# Reading a minibinder's interface with a TerB family protein

A phenylalanine near the target's C-terminus stands out at this site, its nonpolar ring one helical turn from a charged glutamate. The target is a TerB family tellurite resistance protein from Acanthopleuribacteraceae, possibly one domain of it, and the binder has 75 residues.

Target: MVRGNRARARAAAVKVMAKMALMDERFRASERAFLRDMMPPPADDAAIDRLLESVRHESLDSLTSEIRTYEDRFFIALRAFAMAHVDRDYDSREEKAFLRLVTLLGIKPEDRKLIEETQQRDRHETDFEPNPRLEQLFVRSSFAPMAK

Starting binder: SEEEEAKIKAAKVHKKFLKEQLFFLKRRIQRTDDPEEKEEYREAVRERLEKWKYFAKITPDPDDEKYEEKFKQVL

The two are predicted to dock like this:
Amino acid sequence: MVRGNRARARAAAVKVMAKMALMDERFRASERAFLRDMMPPPADDAAIDRLLESVRHESLDSLTSEIRTYEDRFFIALRAFAMAHVDRDYDSREEKAFLRLVTLLGIKPEDRKLIEETQQRDRHETDFEPNPRLEQLFVRSSFAPMAK
Amino acid sequence: SEEEEAKIKAAKVHKKFLKEQLFFLKRRIQRTDDPEEKEEYREAVRERLEKWKYFAKITPDPDDEKYEEKFKQVL
Repeated sequence: MVRGNRARARAAAVKVMAKMALMDERFRASERAFLRDMMPPPADDAAIDRLLESVRHESLDSLTSEIRTYEDRFFIALRAFAMAHVDRDYDSREEKAFLRLVTLLGIKPEDRKLIEETQQRDRHETDFEPNPRLEQLFVRSSFAPMAK
Repeated sequence: SEEEEAKIKAAKVHKKFLKEQLFFLKRRIQRTDDPEEKEEYREAVRERLEKWKYFAKITPDPDDEKYEEKFKQVL
């Protein structure tokens, strides 16, 4: 696996997530916290505001084109789905935005089902039903959430 | 507070995905014979474990100590 573009992949992912938060029409506290955790420090309110402004006039098409590998595309779709469900019921606006995202990212129908299943389940070592497809997708992703 | 609740909710999501990445990496290390490949996966574990521990402090779980010990087994 090529690991040389992790910073670029992370920057592209952060922009996609910021755009998804803007498409929700309400910028929620949970979305702000989520973006803060994905940004390099310092991720104060001014940095978040600059990020949101940088993507405000970008199309989701343009932003998603910067996510190069399928594994990174899958992981971003997974995170966007999780963000949409983090603090309340998933509504039709969020569903429409997510469907557009997965279309632009080229997420296969079977992998979209994995996203939904992953959101509903908490997996740990005692799960004896290994999923080779999910393992490949999770292992080959270029990035993890921000550590300090 | 609303801000603190939001911070905890976001951290729970990141922690969950890191936990799954760590378990899958652990499985990969256990099944890989190539020492160079093993070490590449171990580096990925170290990186993600640090991030997982960061979020675990924000949203502690009684099982966290057990999971951390399991993740360390392959290092």

Every structure and outcome here is computed, with nothing measured in a lab. Each round swaps binder residues in the baseline, the best design so far, and only improvements carry forward.

## Helix 1 across the site

Round 1. Binder K7 grazes target A33, and binder F17 rests against target L78, R79, A82 and T118. Is K7→Q + F17→A predicted to bind worse than the baseline?

Prediction: No, about the same. A17 only brushes target R79, but the binder shifts and gains contacts with target V86 and F128, which may compensate.

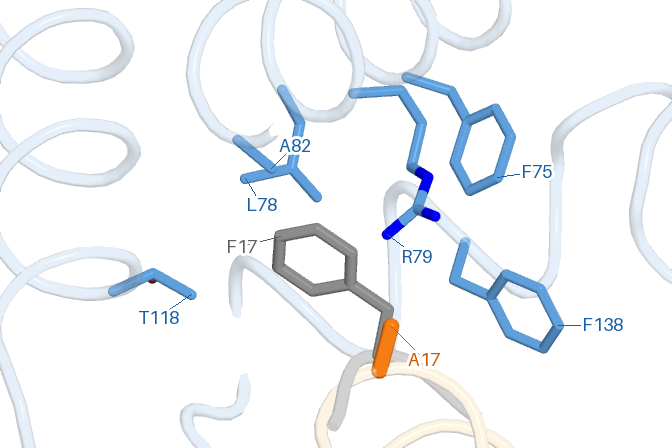
F17→A near target L78, R79 and A82, with the old side chain gray, the new one orange and target residues blue. Throughout, dashed lines are the polar contacts of just the one model drawn; the text goes by what most predictions agree on, which may be fewer bonds.

Round 2. Binder A11 skims target D37, and binder K26 forms a salt bridge with target E125. Claim: A11→L + K26→L improves predicted binding. Agree or disagree?

Prediction: Disagree; it binds worse. L11 gains nothing, L26 has no steady partner, and the binder shifts. The lost charge pair may contribute.

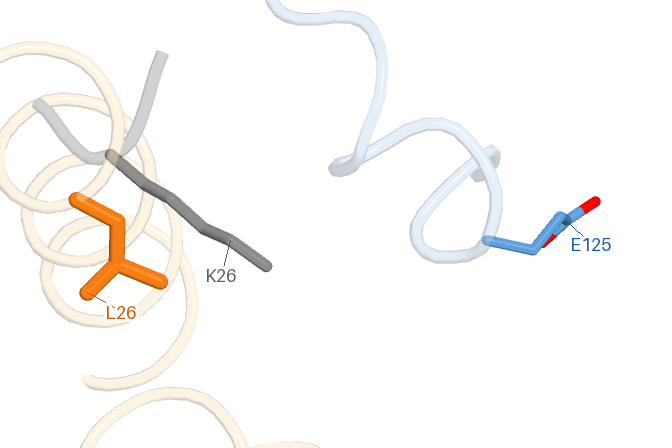
K26→L beside target E125.

Round 3. Binder A10 sits against target A33 and F34, and binder F24 against target L134, E135 and F138. Does A10→D + F24→M give the target a stronger predicted partner?

Prediction: No, a far weaker one. M24 keeps the ring's partners and adds target P130. D10 is the likelier culprit, leaving target F34 and putting negative charge near target D37.

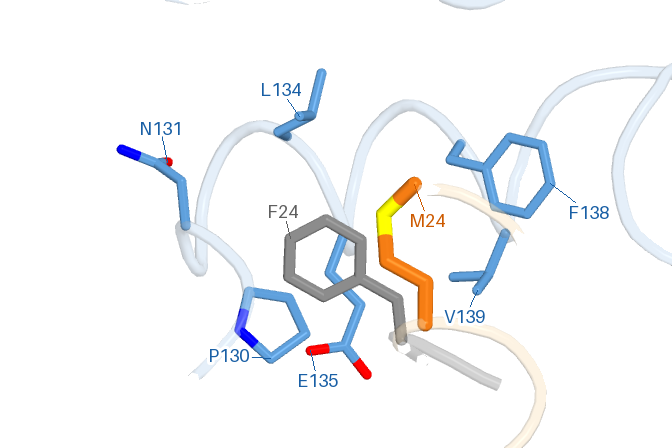
F24→M among target P130, L134, E135 and F138.

Round 4. Binder F24 covers target L134, E135 and F138, while binder A44 has no steady contact. Is F24→I + A44→G expected to weaken binding?

Prediction: No, it binds better and becomes the baseline. I24 keeps those partners and adds target P130, G44 grazes target P145, and the shifted binder reaches target F128. Compact isoleucine may suit this largely nonpolar patch, though either swap could be responsible.

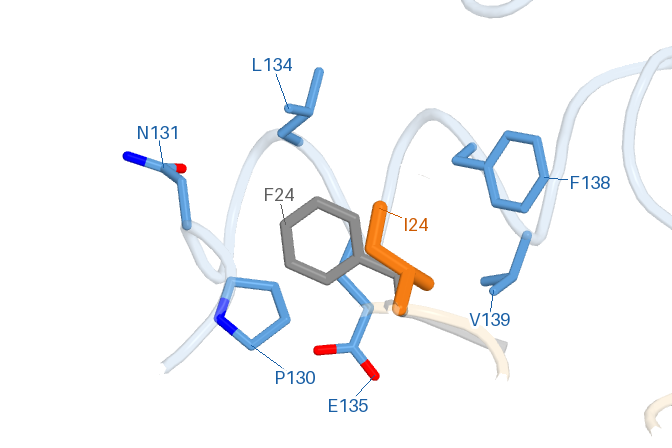
F24→I among target P130, L134, E135 and F138.

## The target's long loop and neighboring helices

Round 5. Binder R27 forms salt bridges with target E129 and E135 and contacts P130, while binder K70 touches target T126. Claim: R27→H + K70→L binds better in the model. Agree or disagree?

Prediction: Disagree; it is about equal. H27 stays on target P130 and hydrogen-bonds to E135, and L70 retains target T126. The two charges appear dispensable.

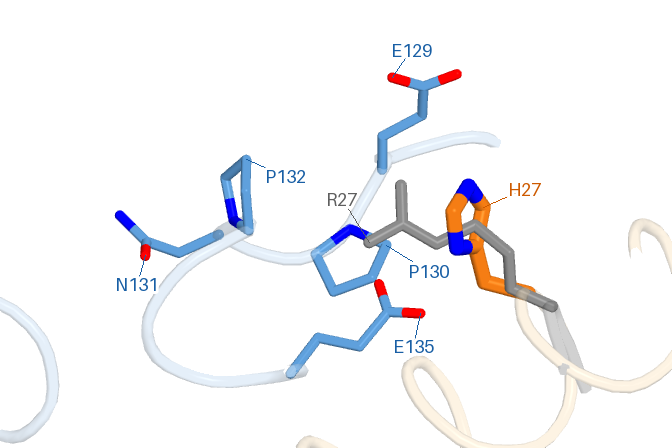
R27→H near target E129, P130 and E135.

Round 6. Binder A6 lies against target A29 and S30, while binder E20 pairs with target R121 and touches F128 and L134. Does A6→I + E20→L make a stronger predicted partner?

Prediction: No, a weaker one. L20 keeps the packing without the salt bridge. I6 loses target S30, and binder A10 leaves target A33 and F34, suggesting that bulk pries this end away.

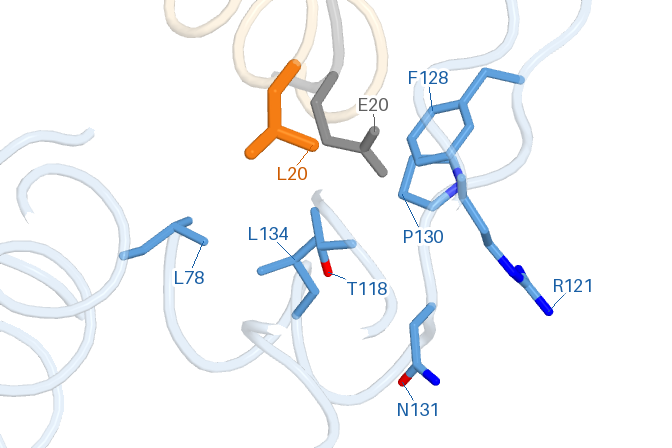
E20→L near target R121, F128 and L134.

Round 7. Binder F17 contacts target L78, R79 and A82. Binder K19 and Y67 hydrogen-bond to the backbone of target R123, with Y67 also engaging target H124 through T126. Is F17→V + K19→Y + Y67→Q predicted to bind worse?

Prediction: Yes, it binds worse. Y19 finds the backbone of target E125, but V17 and Q67 only skim the target. Since alanine is tolerated at 17 in round 1, losing Y67's hold on the loop may matter more.

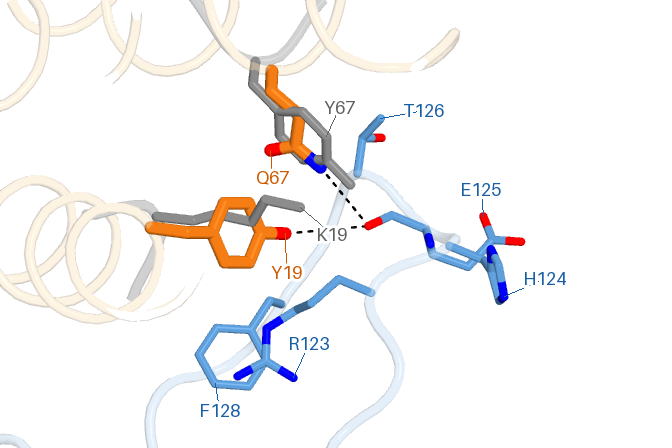
K19→Y + Y67→Q along target R123, H124, E125 and T126.

Round 8. Binder F17 again meets target L78, R79 and A82, while binder D63 has no steady partner. Claim: F17→L + D63→E improves predicted binding. Agree or disagree?

Prediction: Agree, it binds better, and both swaps carry forward. L17 settles against target F34 and A82, E63 brushes target H124, and binder V13 reaches target A82. Leucine may seat the helix better, but its effect is not isolated.

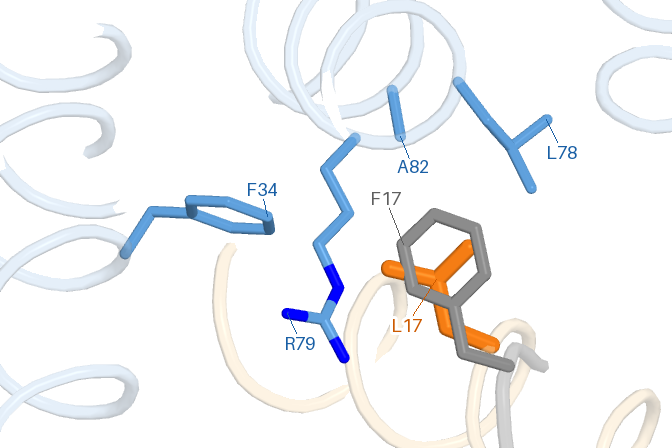
F17→L among target F34, L78, R79 and A82.

## Helix 2 and the adjoining stretch of helix 1

Round 9. Binder G44 grazes target P145, binder R48 hydrogen-bonds to target F143's backbone, and binder E63 skims target H124. Does G44→A + R48→Y + E63→D yield a stronger modelled partner?

Prediction: No, a weaker one. A44 and Y48 both meet target P145, and Y48 keeps the hydrogen bond, but D63 loses contact and binder L17 leaves target F34 and A82. Crowding near the proline may unseat the binder.

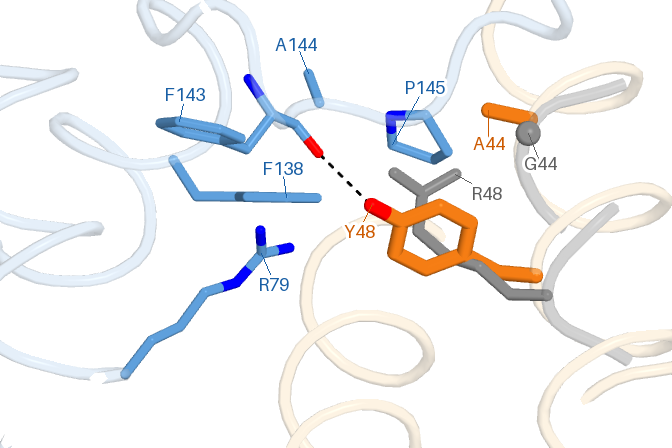
G44→A + R48→Y near target F138, F143 and P145.

Round 10. Binder R27 engages target E129, P130 and E135, and binder E37 touches target M146. Is R27→K + E37→V expected to bind worse?

Prediction: No, about the same. K27 keeps target P130 and the E129 salt bridge, which apparently suffices, while V37 just reaches target A147.

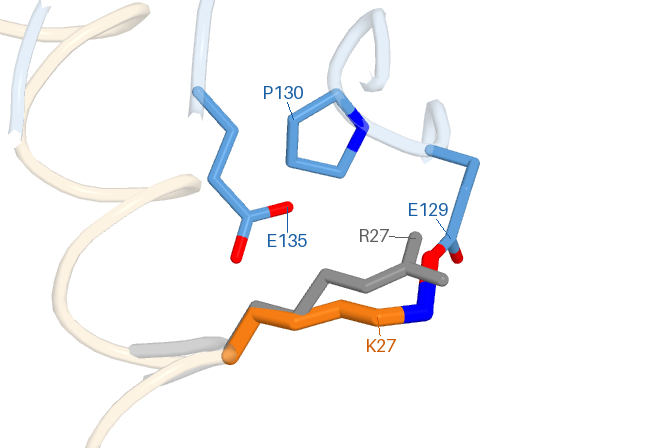
R27→K beside target E129, P130 and E135.

Round 11. Binder F23 rests on target T126 and F128, binder R48 bonds to target F143's backbone, and binder E65 has no steady contact. Claim: F23→A + R48→L + E65→K improves predicted binding. Agree or disagree?

Prediction: Agree, it binds better and becomes the baseline. A23 meets target F128 and P130, L48 lies against target P145, and K65 stays unengaged. Binder L25 gains target M146, and binder K26 pairs with target D127. Smaller nonpolar side chains may allow a closer fit, though no swap earns sole credit.

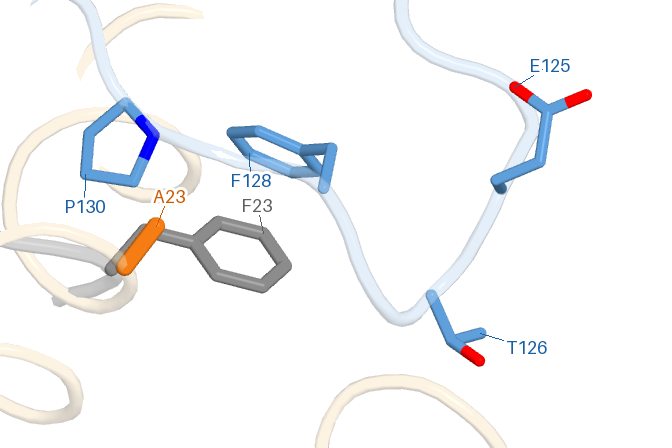
F23→A near target T126, F128 and P130.

## Charged contacts around the site

Round 12. Binder K9, R28 and E47 form salt bridges with target D87, E135 and R6, respectively. Does K9→H + R28→W + E47→D give a stronger predicted partner?

Prediction: No, a far weaker one. H9 touches target V86, W28 lies on target E135 and V139, and D47 grazes target P145. None keeps its salt bridge, a plausible cause of the drop.

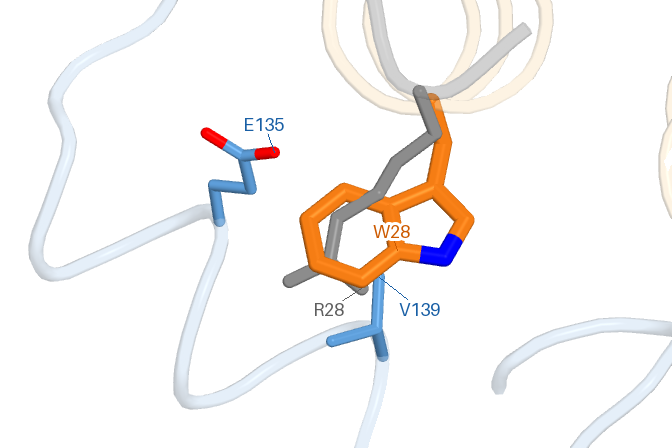
R28→W beside target E135 and V139.

Round 13. Binder E20 now pairs with target R121 and R123, and binder Q21 touches target F138. Is E20→N + Q21→E predicted to bind worse?

Prediction: No, about the same. N20 retains only target L134, but E21 adds a salt bridge to target R79, possibly offsetting the loss.

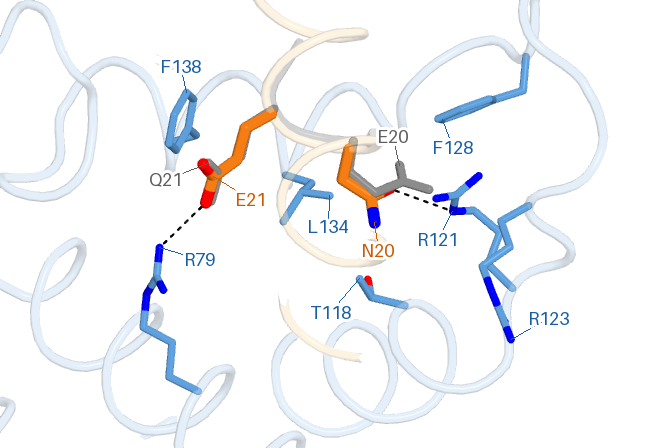
E20→N + Q21→E near target R79, R121, R123 and F138.

Round 14. Binder R27 and R31 pair with target E129 and E135, respectively, and binder E40 touches target M146. Claim: R27→H + R31→Q + E40→M improves computed binding. Agree or disagree?

Prediction: Disagree; it is about equal. Q31 disengages and M40 keeps target M146. H27 hydrogen-bonds to target E135, perhaps softening the loss of both charge pairs.

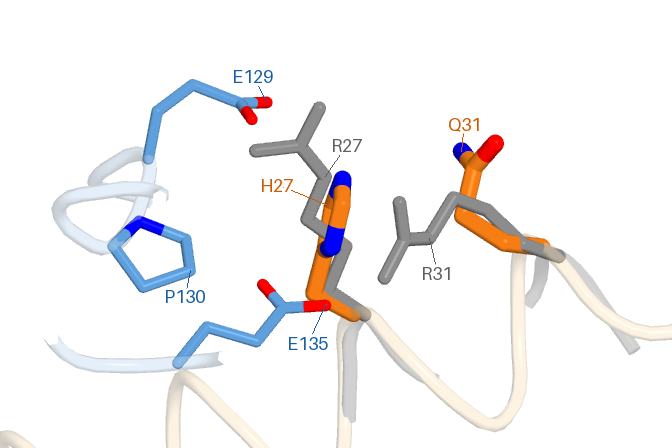
R27→H + R31→Q near target E129, P130 and E135.

Round 15. Binder R27 contacts target E129 and P130, and binder E40 meets target M146. Does R27→V + E40→Y make a stronger predicted partner?

Prediction: No, an equivalent one. V27 keeps target P130 and Y40 keeps target M146, suggesting that neither position needs a charge.

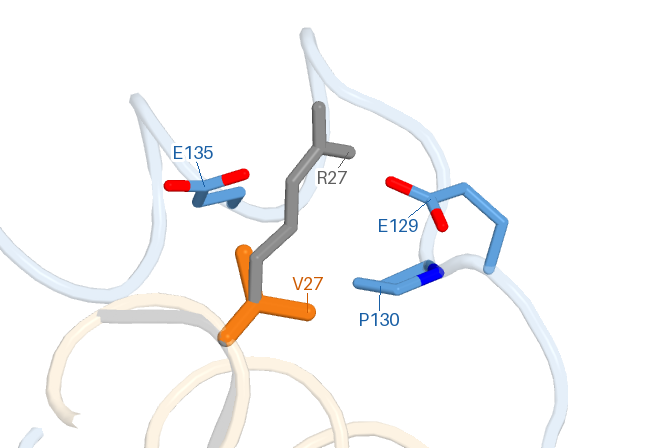
R27→V near target E129, P130 and E135.

Round 16. Binder A6 sits against target A29 and S30, while binder E20 pairs with target R121 and R123 and touches F128 and L134. Is A6→E + E20→L expected to bind worse?

Prediction: Yes, far worse. E6 hydrogen-bonds to target S30, but L20 keeps only target L134, and binder K9 loses target D87. Bulk at 6 and unreplaced salt bridges could both contribute.

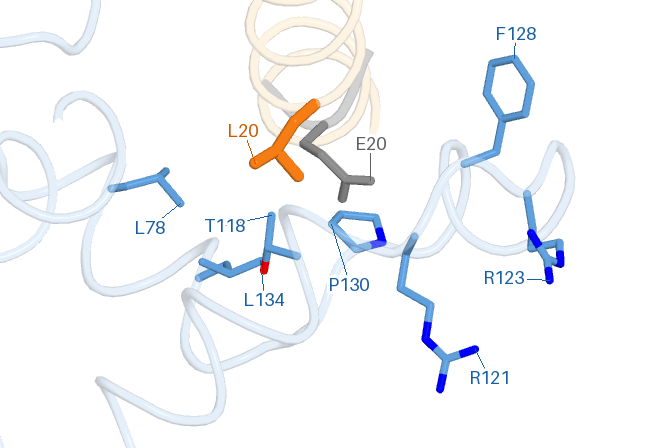
E20→L among target R121, R123, F128 and L134.

## What the target wants

The best design comes from round 11 and is predicted to bind far better than the start. It carries F17→L + F23→A + F24→I + A44→G + R48→L + D63→E + E65→K.

Final binder: SEEEEAKIKAAKVHKKLLKEQLAILKRRIQRTDDPEEKEEYREGVRELLEKWKYFAKITPDPEDKKYEEKFKQVL

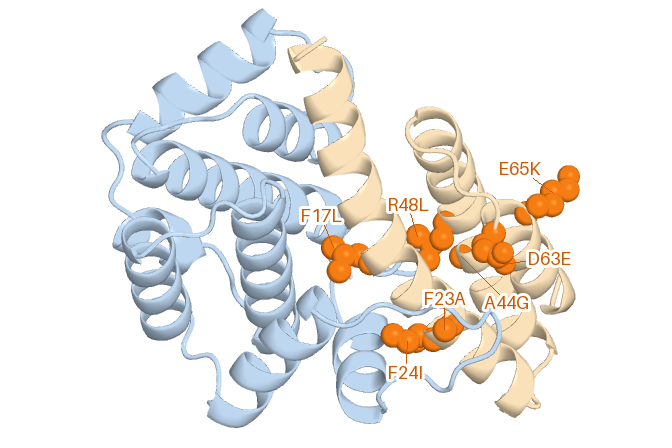
The final complex, with the target pale blue, the binder pale orange and side chains that differ from the start as orange spheres.

The predictions favor modest nonpolar side chains along binder helix 1: alanines at 6 and 10 against target A29 through F34, leucine at 17 near target L78, alanine at 23 on target F128 and P130, and isoleucine at 24 against target L134 and F138. On helix 2, they favor glycine at 44 and leucine at 48, near target P145.

Around this core, they favor keeping binder K9, K26, R28 and E47 paired with opposite charges, an acid at 20 or 21 facing the target's arginines, and binder Y67 on the loop backbone. Binder positions 27 and 40 accept varied chemistry.

The predictions discourage bulk at 6, an acid at 10, added bulk at 44 alongside an aromatic at 48, and stripping the salt bridges from 9, 28 and 47 together. Because every round combines swaps, each single-position preference remains an inference.